Target, a winged helix-turn-helix domain-containing protein from an unclassified Psychrobacter: MTKQTQNQIIKEHLLTGQPITSWQAITEYRITRLAKCIHELRKAGMNIQSKTVKDNGKHFSRYWVNKADDEVNNYE

Starting binder, a nanobody numbered sequentially along its chain: QVQLQESGGGLVQAGGSLRLSCAASGSTSSIFRIGWYRQAPGKEREQVAGIFSSGNTLYADSVKGRFTISRDNDTVYLQMNSLKPEDTAVYYCAAFVFLSYYGDYINVYWGQGTQVTVSS

Folding the sequences together gives this model.
């Protein structure tokens, strides 16, 4: 058994190449402050893209990591 | 406590298929997600696929379209098709359990791993 933080869980999700939204973070991971996780992961060196998505006047954030950004060598 | 037992690994030729199983036992009602991970020699362990208690699934780009995760009660399967030598690794299933209502910390229970070897 190991323990994981919210940041580690979000990092592993993003490293699959799949996007995550603030809604998915709440419903699937019970993470209510996805933007905080993203901020900390960016500070740790992850190149995370983002976009605000609008649907019927509602706004939520969508985050992802491009595959090309993940191909940087192991020494970065 | 959650216990995981993997099975279904083995040696297969490139282009072949394998089906991995992960049987969960113990306090399984608290599991919110089961994931498959793999680790090749000299590489970091990576997430391959996951299935949430919602039924939603997640796949790494490297396996999307070739691998399918599914669940039947407390057993999770990974169907691996069109296998390539680079899929060679020890495959682990992992069960994720919230420690608190808000999910600040997550317990991850690991299986023992099952070897998958894909020969050219």
């Amino acid at each position: 058994m190991t323990k994981q933080t919210q940041n580690q869980i979000i990092k592993e999700h993003l490293l699959t190449g799949q996007p995550i939204t603030s809604w998915q973070a709440i419903t699937e991971y019970r993470i209510t402050r996805l933007a905080k996780c993203i901020h900390e992961l960016r500070k740790a060196g992850m190149n995370i893209q983002s976009k605000t998505v609008k649907d019927n006047g509602k706004h939520f954030s969508r985050y992802w990591v491009n595959k090309a950004d993940d191909e940087v060598n192991n020494y970065e | 406590q959650v216990q995981l037992q993997e099975s279904g690994g083995g040696l297969v030729q490139a282009g072949g298929s394998l089906r991995l199983s992960c049987a969960a036992s113990g306090s399984t009602s608290s599991i919110f997600r089961i994931g498959w991970y793999r680790q090749a020699p000299g590489k970091e362990r990576e997430q391959v696929a996951g299935i949430f208690s919602s039924g939603n699934t997640l796949y790494a780009d490297s396996v999307k379209g070739r691998f399918t995760i599914s669940r039947d009660n407390d057993t999770v399967y990974l169907q691996m098709n069109s296998l390539k030598p680079e899929d060679t690794a020890v495959y682990y299933c992992a069960a994720f359990v919230f420690l608190s209502y808000y999910g600040d910390y997550i317990n991850v229970y690991w299986g023992q791993g099952t070897q998958v070897t894909v020969s050219s």

The site ran from the target's N-terminal strand, around Lys3 and Gln4, along the helix bearing Ile9 and Glu12, and across to Glu28, Tyr29 and Arg30. The binder's CDR3 paired with the strand, its framework met the helix, and CDR2 reached Glu28 and Tyr29. All structures and binding effects described here were computed, not measured.

Benchmarked against the starting binder, the Ile106Asn mutant ranked equally for predicted binding and was not kept. This CDR3 residue retained its backbone hydrogen bond to target Gln4 but stopped packing on Ile9, while binder Tyr105 picked up target Lys3. The isoleucine side chain apparently contributed little that could not be replaced.

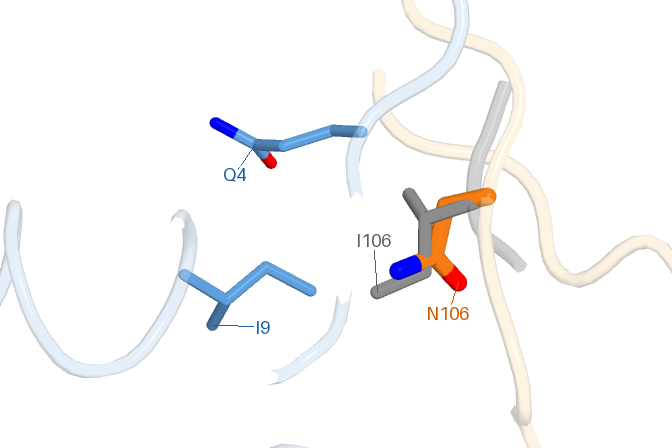
Ile106Asn beside target Gln4 and Ile9, with the old side chain gray, the new one orange and target residues blue. In every panel, a dashed line is a polar contact in that particular model; only those that persist from model to model count as bonds in the text.

I'd call Leu58Ser, in CDR2, a heavy loser for predicted binding. The leucine had packed on target His13 and Gln18, and with serine no reliable complex emerged. A small polar side chain probably could not cover that surface.

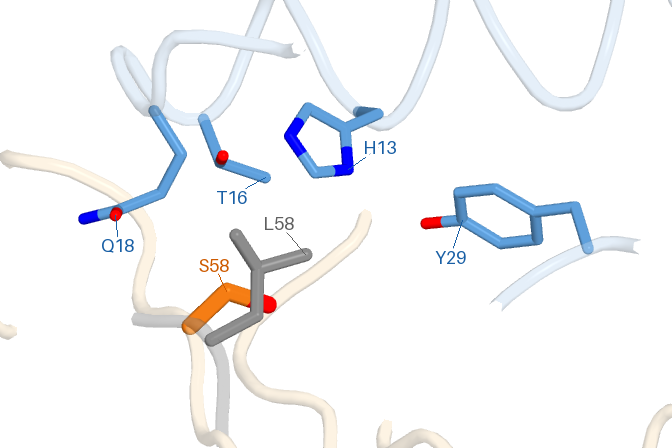
Leu58Ser with target His13, Thr16, Gln18 and Tyr29.

Swapping in Phe52Tyr/Tyr109Asp left a weaker predicted binder. In CDR2, Tyr52 still packed on target Glu28 and Tyr29 and added a hydrogen bond to the latter; in CDR3, Asp109 still touched target Met1. Burying a hydroxyl or setting a charge against methionine could have been costly, but the two were not separated.

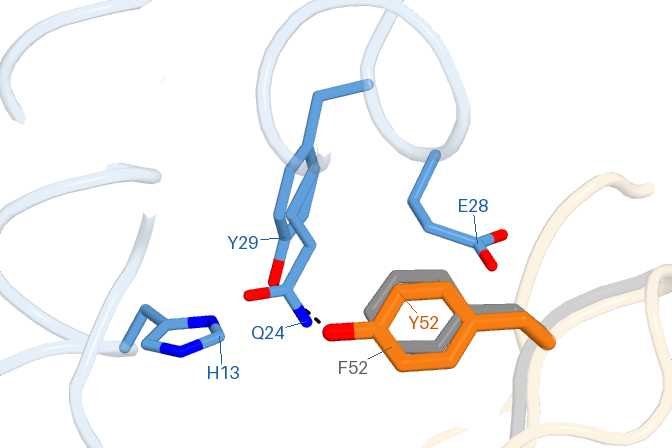
Phe52Tyr with target His13, Gln24, Glu28 and Tyr29.

With Ser54Asp/Ser100Gly included, the binder was predicted to underperform badly, and its placement became uncertain. Ser54 in CDR2 had hydrogen-bonded to target Glu28, whereas Ser100 in CDR3 only grazed Arg30. I suspect repulsion between aspartate and glutamate, though glycine may also have loosened the loop.

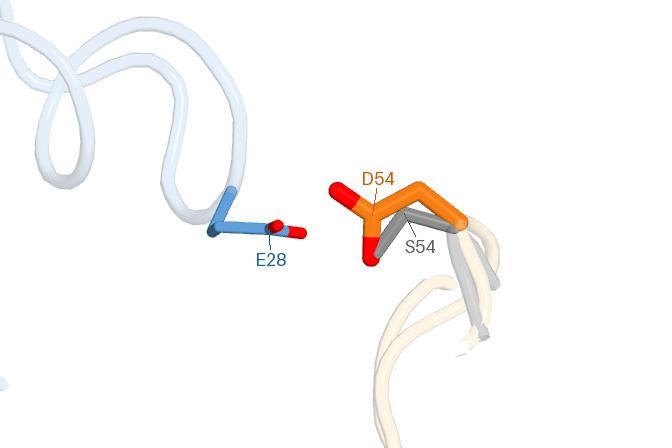
Ser54Asp near target Glu28, overlaid on the earlier design's pose.

The Phe52Leu/Ile106Tyr mutant ranked higher for predicted binding than the starting binder and became the working design. Leu52 preserved the packing on target Glu28 and Tyr29. Tyr106 kept the backbone bond to target Gln4, packed on Thr5 and Gln6 as well as Ile9, and hydrogen-bonded to the Tyr29 backbone. Elsewhere, binder Phe32 settled on target Ile9 and Tyr29, and binder Arg33 formed a salt bridge with target Glu12, while binder Gln47, Asn56 and Leu58 each lost a contact. A tyrosine tying strand to helices is an attractive explanation, but neither substitution was tested alone.

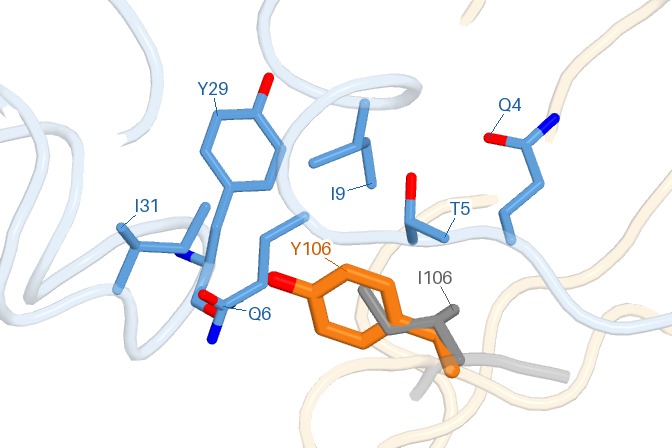
Ile106Tyr with target Gln4, Thr5, Gln6, Ile9, Tyr29 and Ile31.

I'd call Tyr105Asp/Asn107Asp neutral for predicted binding, so the working design stood. These CDR3 positions kept their respective contacts with target Thr5 and Met1, and Asp107 added a salt bridge to Lys3. Such ion pairs often gain little, because both charges must give up water.

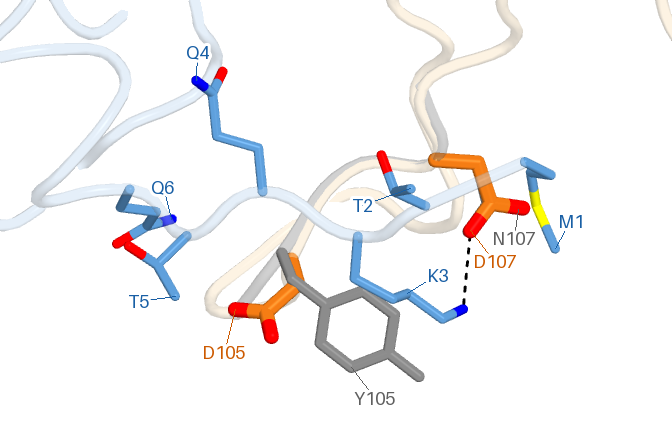
Tyr105Asp and Asn107Asp along target Met1 through Gln6.

Introducing Phe98Thr/Tyr109His made for a much weaker predicted binder. Phe98 in CDR3 had lain against target Tyr29 and Arg30, but threonine made no lasting contact, and binder Phe32 also lost target Ile9. His109 still packed on target Met1. Losing the phenyl ring seemed the likelier cause, although both positions changed.

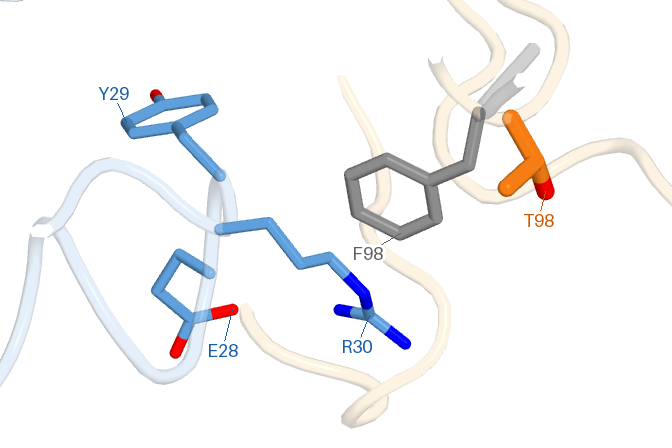
Phe98Thr with target Glu28, Tyr29 and Arg30.

Carrying Phe96Tyr/Tyr106Phe, the binder was expected to underperform the working design. Tyr96 in CDR3 kept its packing on target Gln4 and gained Ile9, plus hydrogen bonds to Gln4 and Glu12. Phe106 held its packing and added target Ile31, but could not bond to the Tyr29 backbone. That hydroxyl may have mattered, or the new one at 96 may have been awkward to bury.

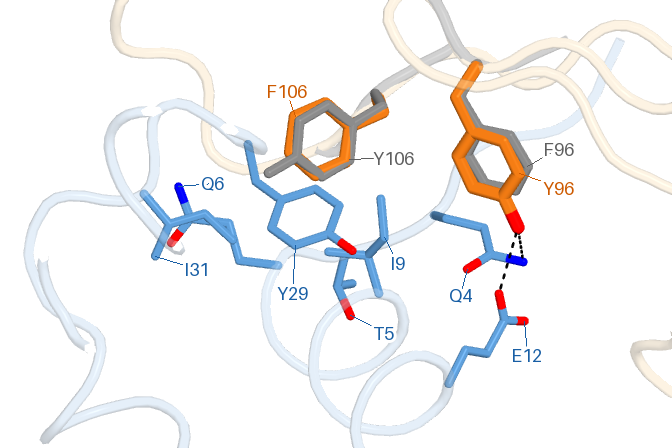
Phe96Tyr and Tyr106Phe among target Gln4, Ile9, Glu12, Tyr29 and Ile31.

Against the working design, Thr57Asn/Tyr105Arg ranked far lower for predicted binding and gave no dependable pose. Thr57 in CDR2 had bonded to target Gln18 through its backbone, which asparagine could in principle also do. Arginine in place of the tyrosine on target Thr5 would bring positive charge near Lys3, a plausible but unproven culprit.

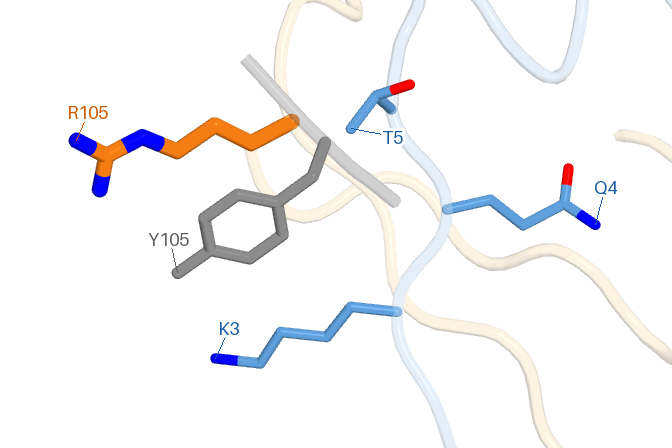
Tyr105Arg near target Lys3, Gln4 and Thr5, overlaid on the earlier design's pose.

I'd judge Asn107Asp alone neutral for modelled binding, and it was not retained. It again kept target Met1 and formed the salt bridge to Lys3, supporting the idea that this ion pair added little.

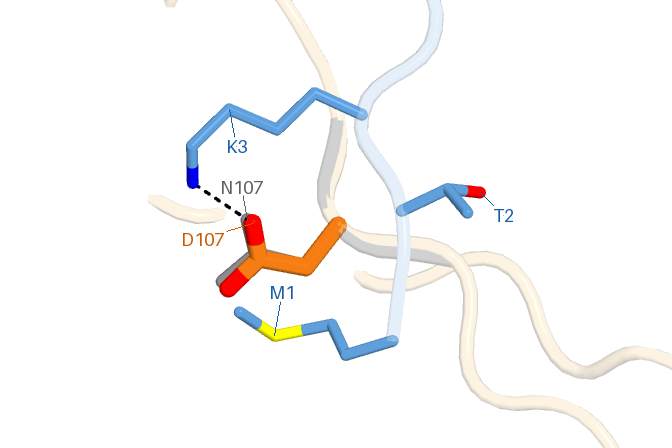
Asn107Asp with target Met1, Thr2 and Lys3.

Swapping in Tyr105Phe left an equally good predicted binder, and the working design stayed. The ring packed on target Lys3 instead of Thr5, so the hydroxyl appeared dispensable.

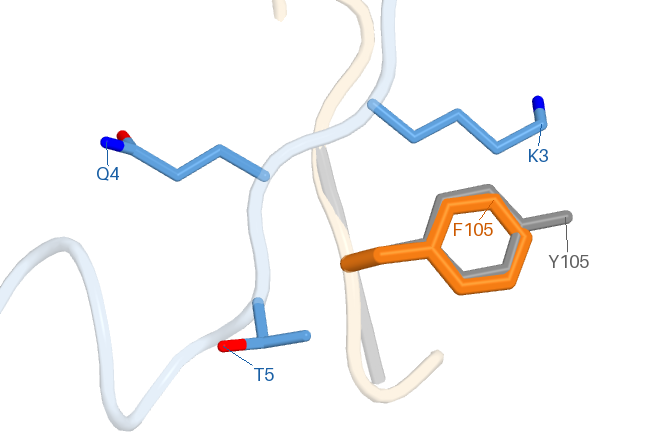
Tyr105Phe with target Lys3, Gln4 and Thr5.

With Tyr105Leu, predicted binding tracked the working design closely, and tyrosine again remained. Leucine packed on target Thr5, while binder Asn107 gained a hydrogen bond to Lys3. Position 105 evidently did not need a ring.

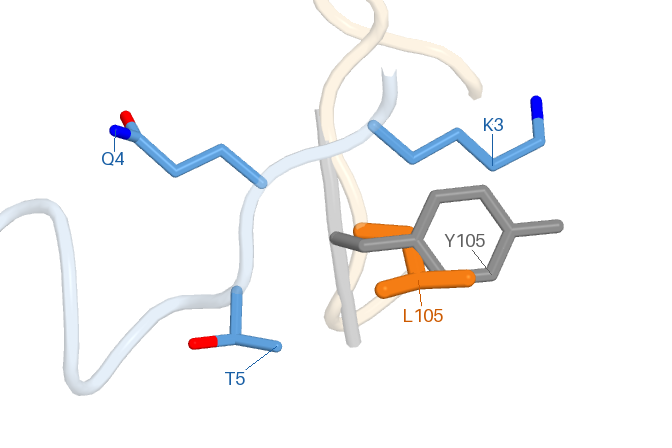
Tyr105Leu with target Lys3, Gln4 and Thr5.

The Phe32Val/Asn107Tyr mutant ranked level with the working design for predicted binding and was set aside. Val32 in CDR1 only brushed target Ile9 and Tyr29, where phenylalanine had packed, while Tyr107 covered target Lys3 as well as Met1. Binder Asn56 and Leu58 regained target Glu28 and His13, but binder Thr57 lost Gln18 and Phe98 lost Tyr29. Gains and losses may have cancelled.

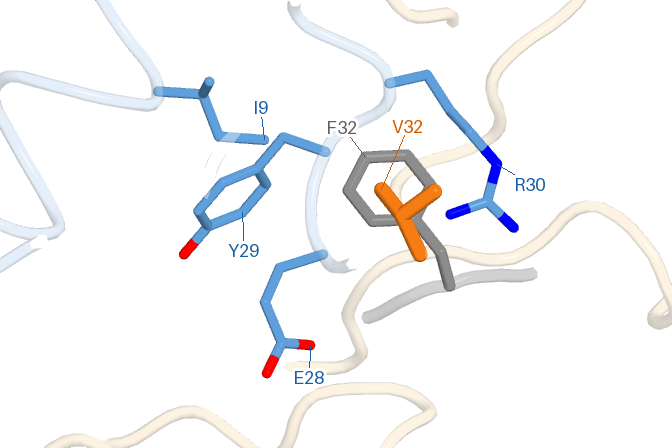
Phe32Val with target Ile9, Glu28, Tyr29 and Arg30.

I'd call Phe98Tyr a loser for predicted binding. It still packed on target Tyr29 and Arg30 and even added a hydrogen bond to the Glu28 backbone. The contacts did not explain the drop; perhaps the bond failed to repay the cost of desolvating the hydroxyl.

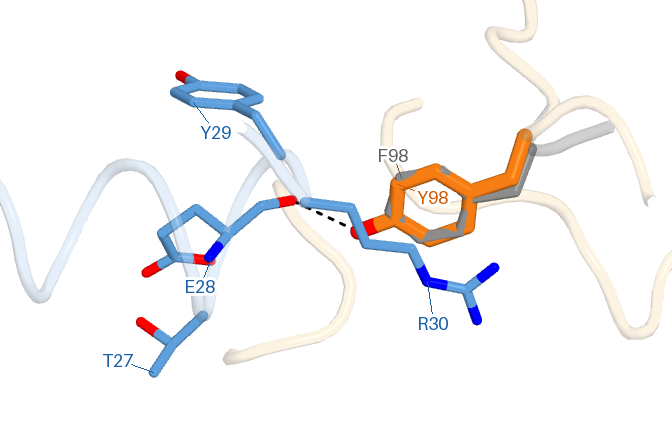
Phe98Tyr with target Thr27, Glu28, Tyr29 and Arg30.

Swapping in Arg33Lys, in CDR1, gave a stronger predicted binder, which became the working design. Lysine kept the salt bridge to target Glu12 and gave up arginine's packing on Ile9. The slimmer side chain may have fitted more comfortably, but the contacts alone did not account for the gain.

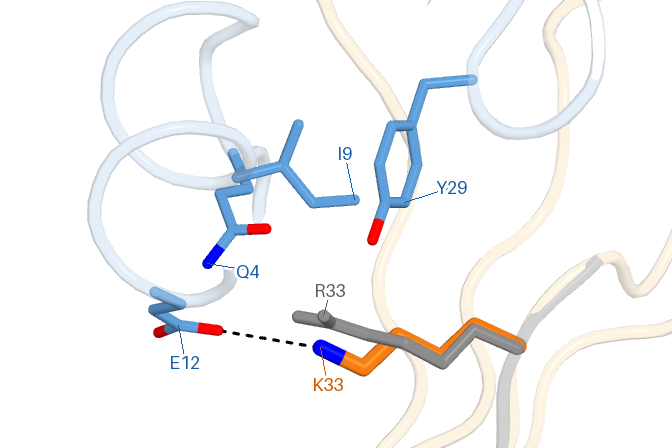
Arg33Lys with target Gln4, Ile9, Glu12 and Tyr29.

With Ser54Ala/Tyr106Trp included, the binder was predicted to fall far short of the working design. Alanine could not hydrogen-bond to target Glu28. Tryptophan kept the Gln4 backbone bond and Ile9 packing but lost target Thr5, Gln6 and Tyr29, suggesting a poor fit for the larger ring. New links from binder Gly103 to target Gln6 and from binder Asp104 to the target's own Arg33 did not compensate. Either substitution could have been responsible.

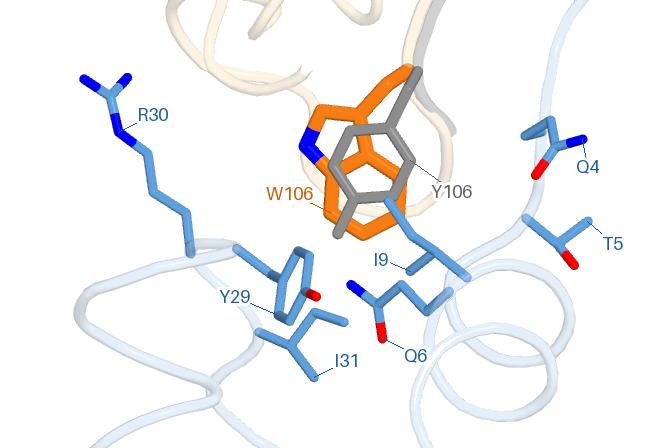
Tyr106Trp with target Gln4, Thr5, Gln6, Ile9, Tyr29 and Ile31.

Benchmarked against the working design, Tyr105Arg/Tyr106Trp ranked far lower for predicted binding, with no trustworthy complex. It replaced both the tyrosine then resting on target Lys3 and the one spanning Gln4 to Tyr29. Charge repulsion and excess bulk were both plausible; each substitution had appeared in another poor mutant, but never alone.

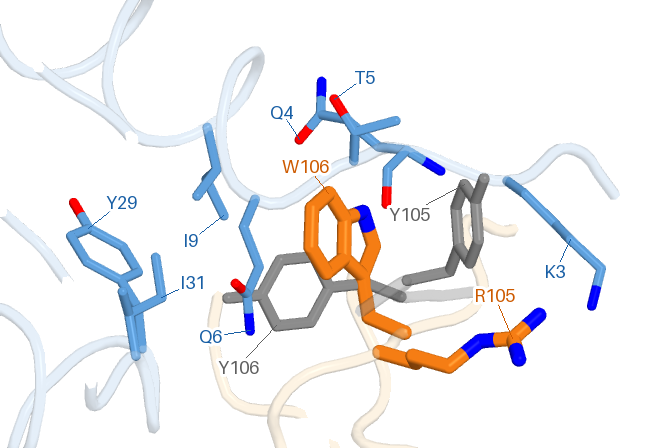
Tyr105Arg and Tyr106Trp near target Lys3, Gln4, Ile9 and Tyr29, overlaid on the earlier design's pose.

The best design therefore carried Arg33Lys/Phe52Leu/Ile106Tyr. It ranked far above the start for predicted binding, with a confidently modelled interface.

Final sequence: QVQLQESGGGLVQAGGSLRLSCAASGSTSSIFKIGWYRQAPGKEREQVAGILSSGNTLYADSVKGRFTISRDNDTVYLQMNSLKPEDTAVYYCAAFVFLSYYGDYYNVYWGQGTQVTVSS

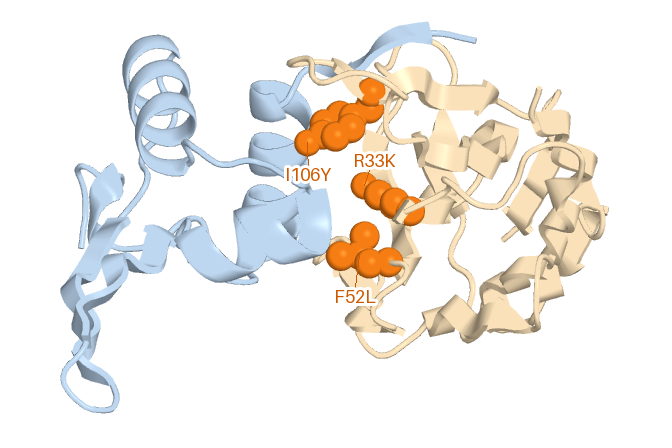
The final complex, target pale blue and binder pale orange, with side chains that differ from the start as orange spheres.

Against this target, the predictions favored a CDR3 paired by its backbone with target Thr2, Gln4 and Gln6, and a tyrosine at binder 106 reaching across Ile9 to the Tyr29 backbone. They preferred lysine to arginine at binder 33, opposite target Glu12, and phenylalanine at binder 98, against Tyr29 and Arg30. In CDR2, the best combination had leucine at 52 and a serine at 54 bonding to target Glu28, with leucine retained at 58. Binder positions 105 and 107 accepted several side chains without benefit.

The predictions disfavored serine at binder 58 and tyrosine at 98. On the weaker evidence of paired substitutions, they also argued against aspartate or alanine at 54, threonine at 98, arginine at 105 and tryptophan at 106. An extra hydrogen bond or salt bridge was no guarantee of better predicted binding.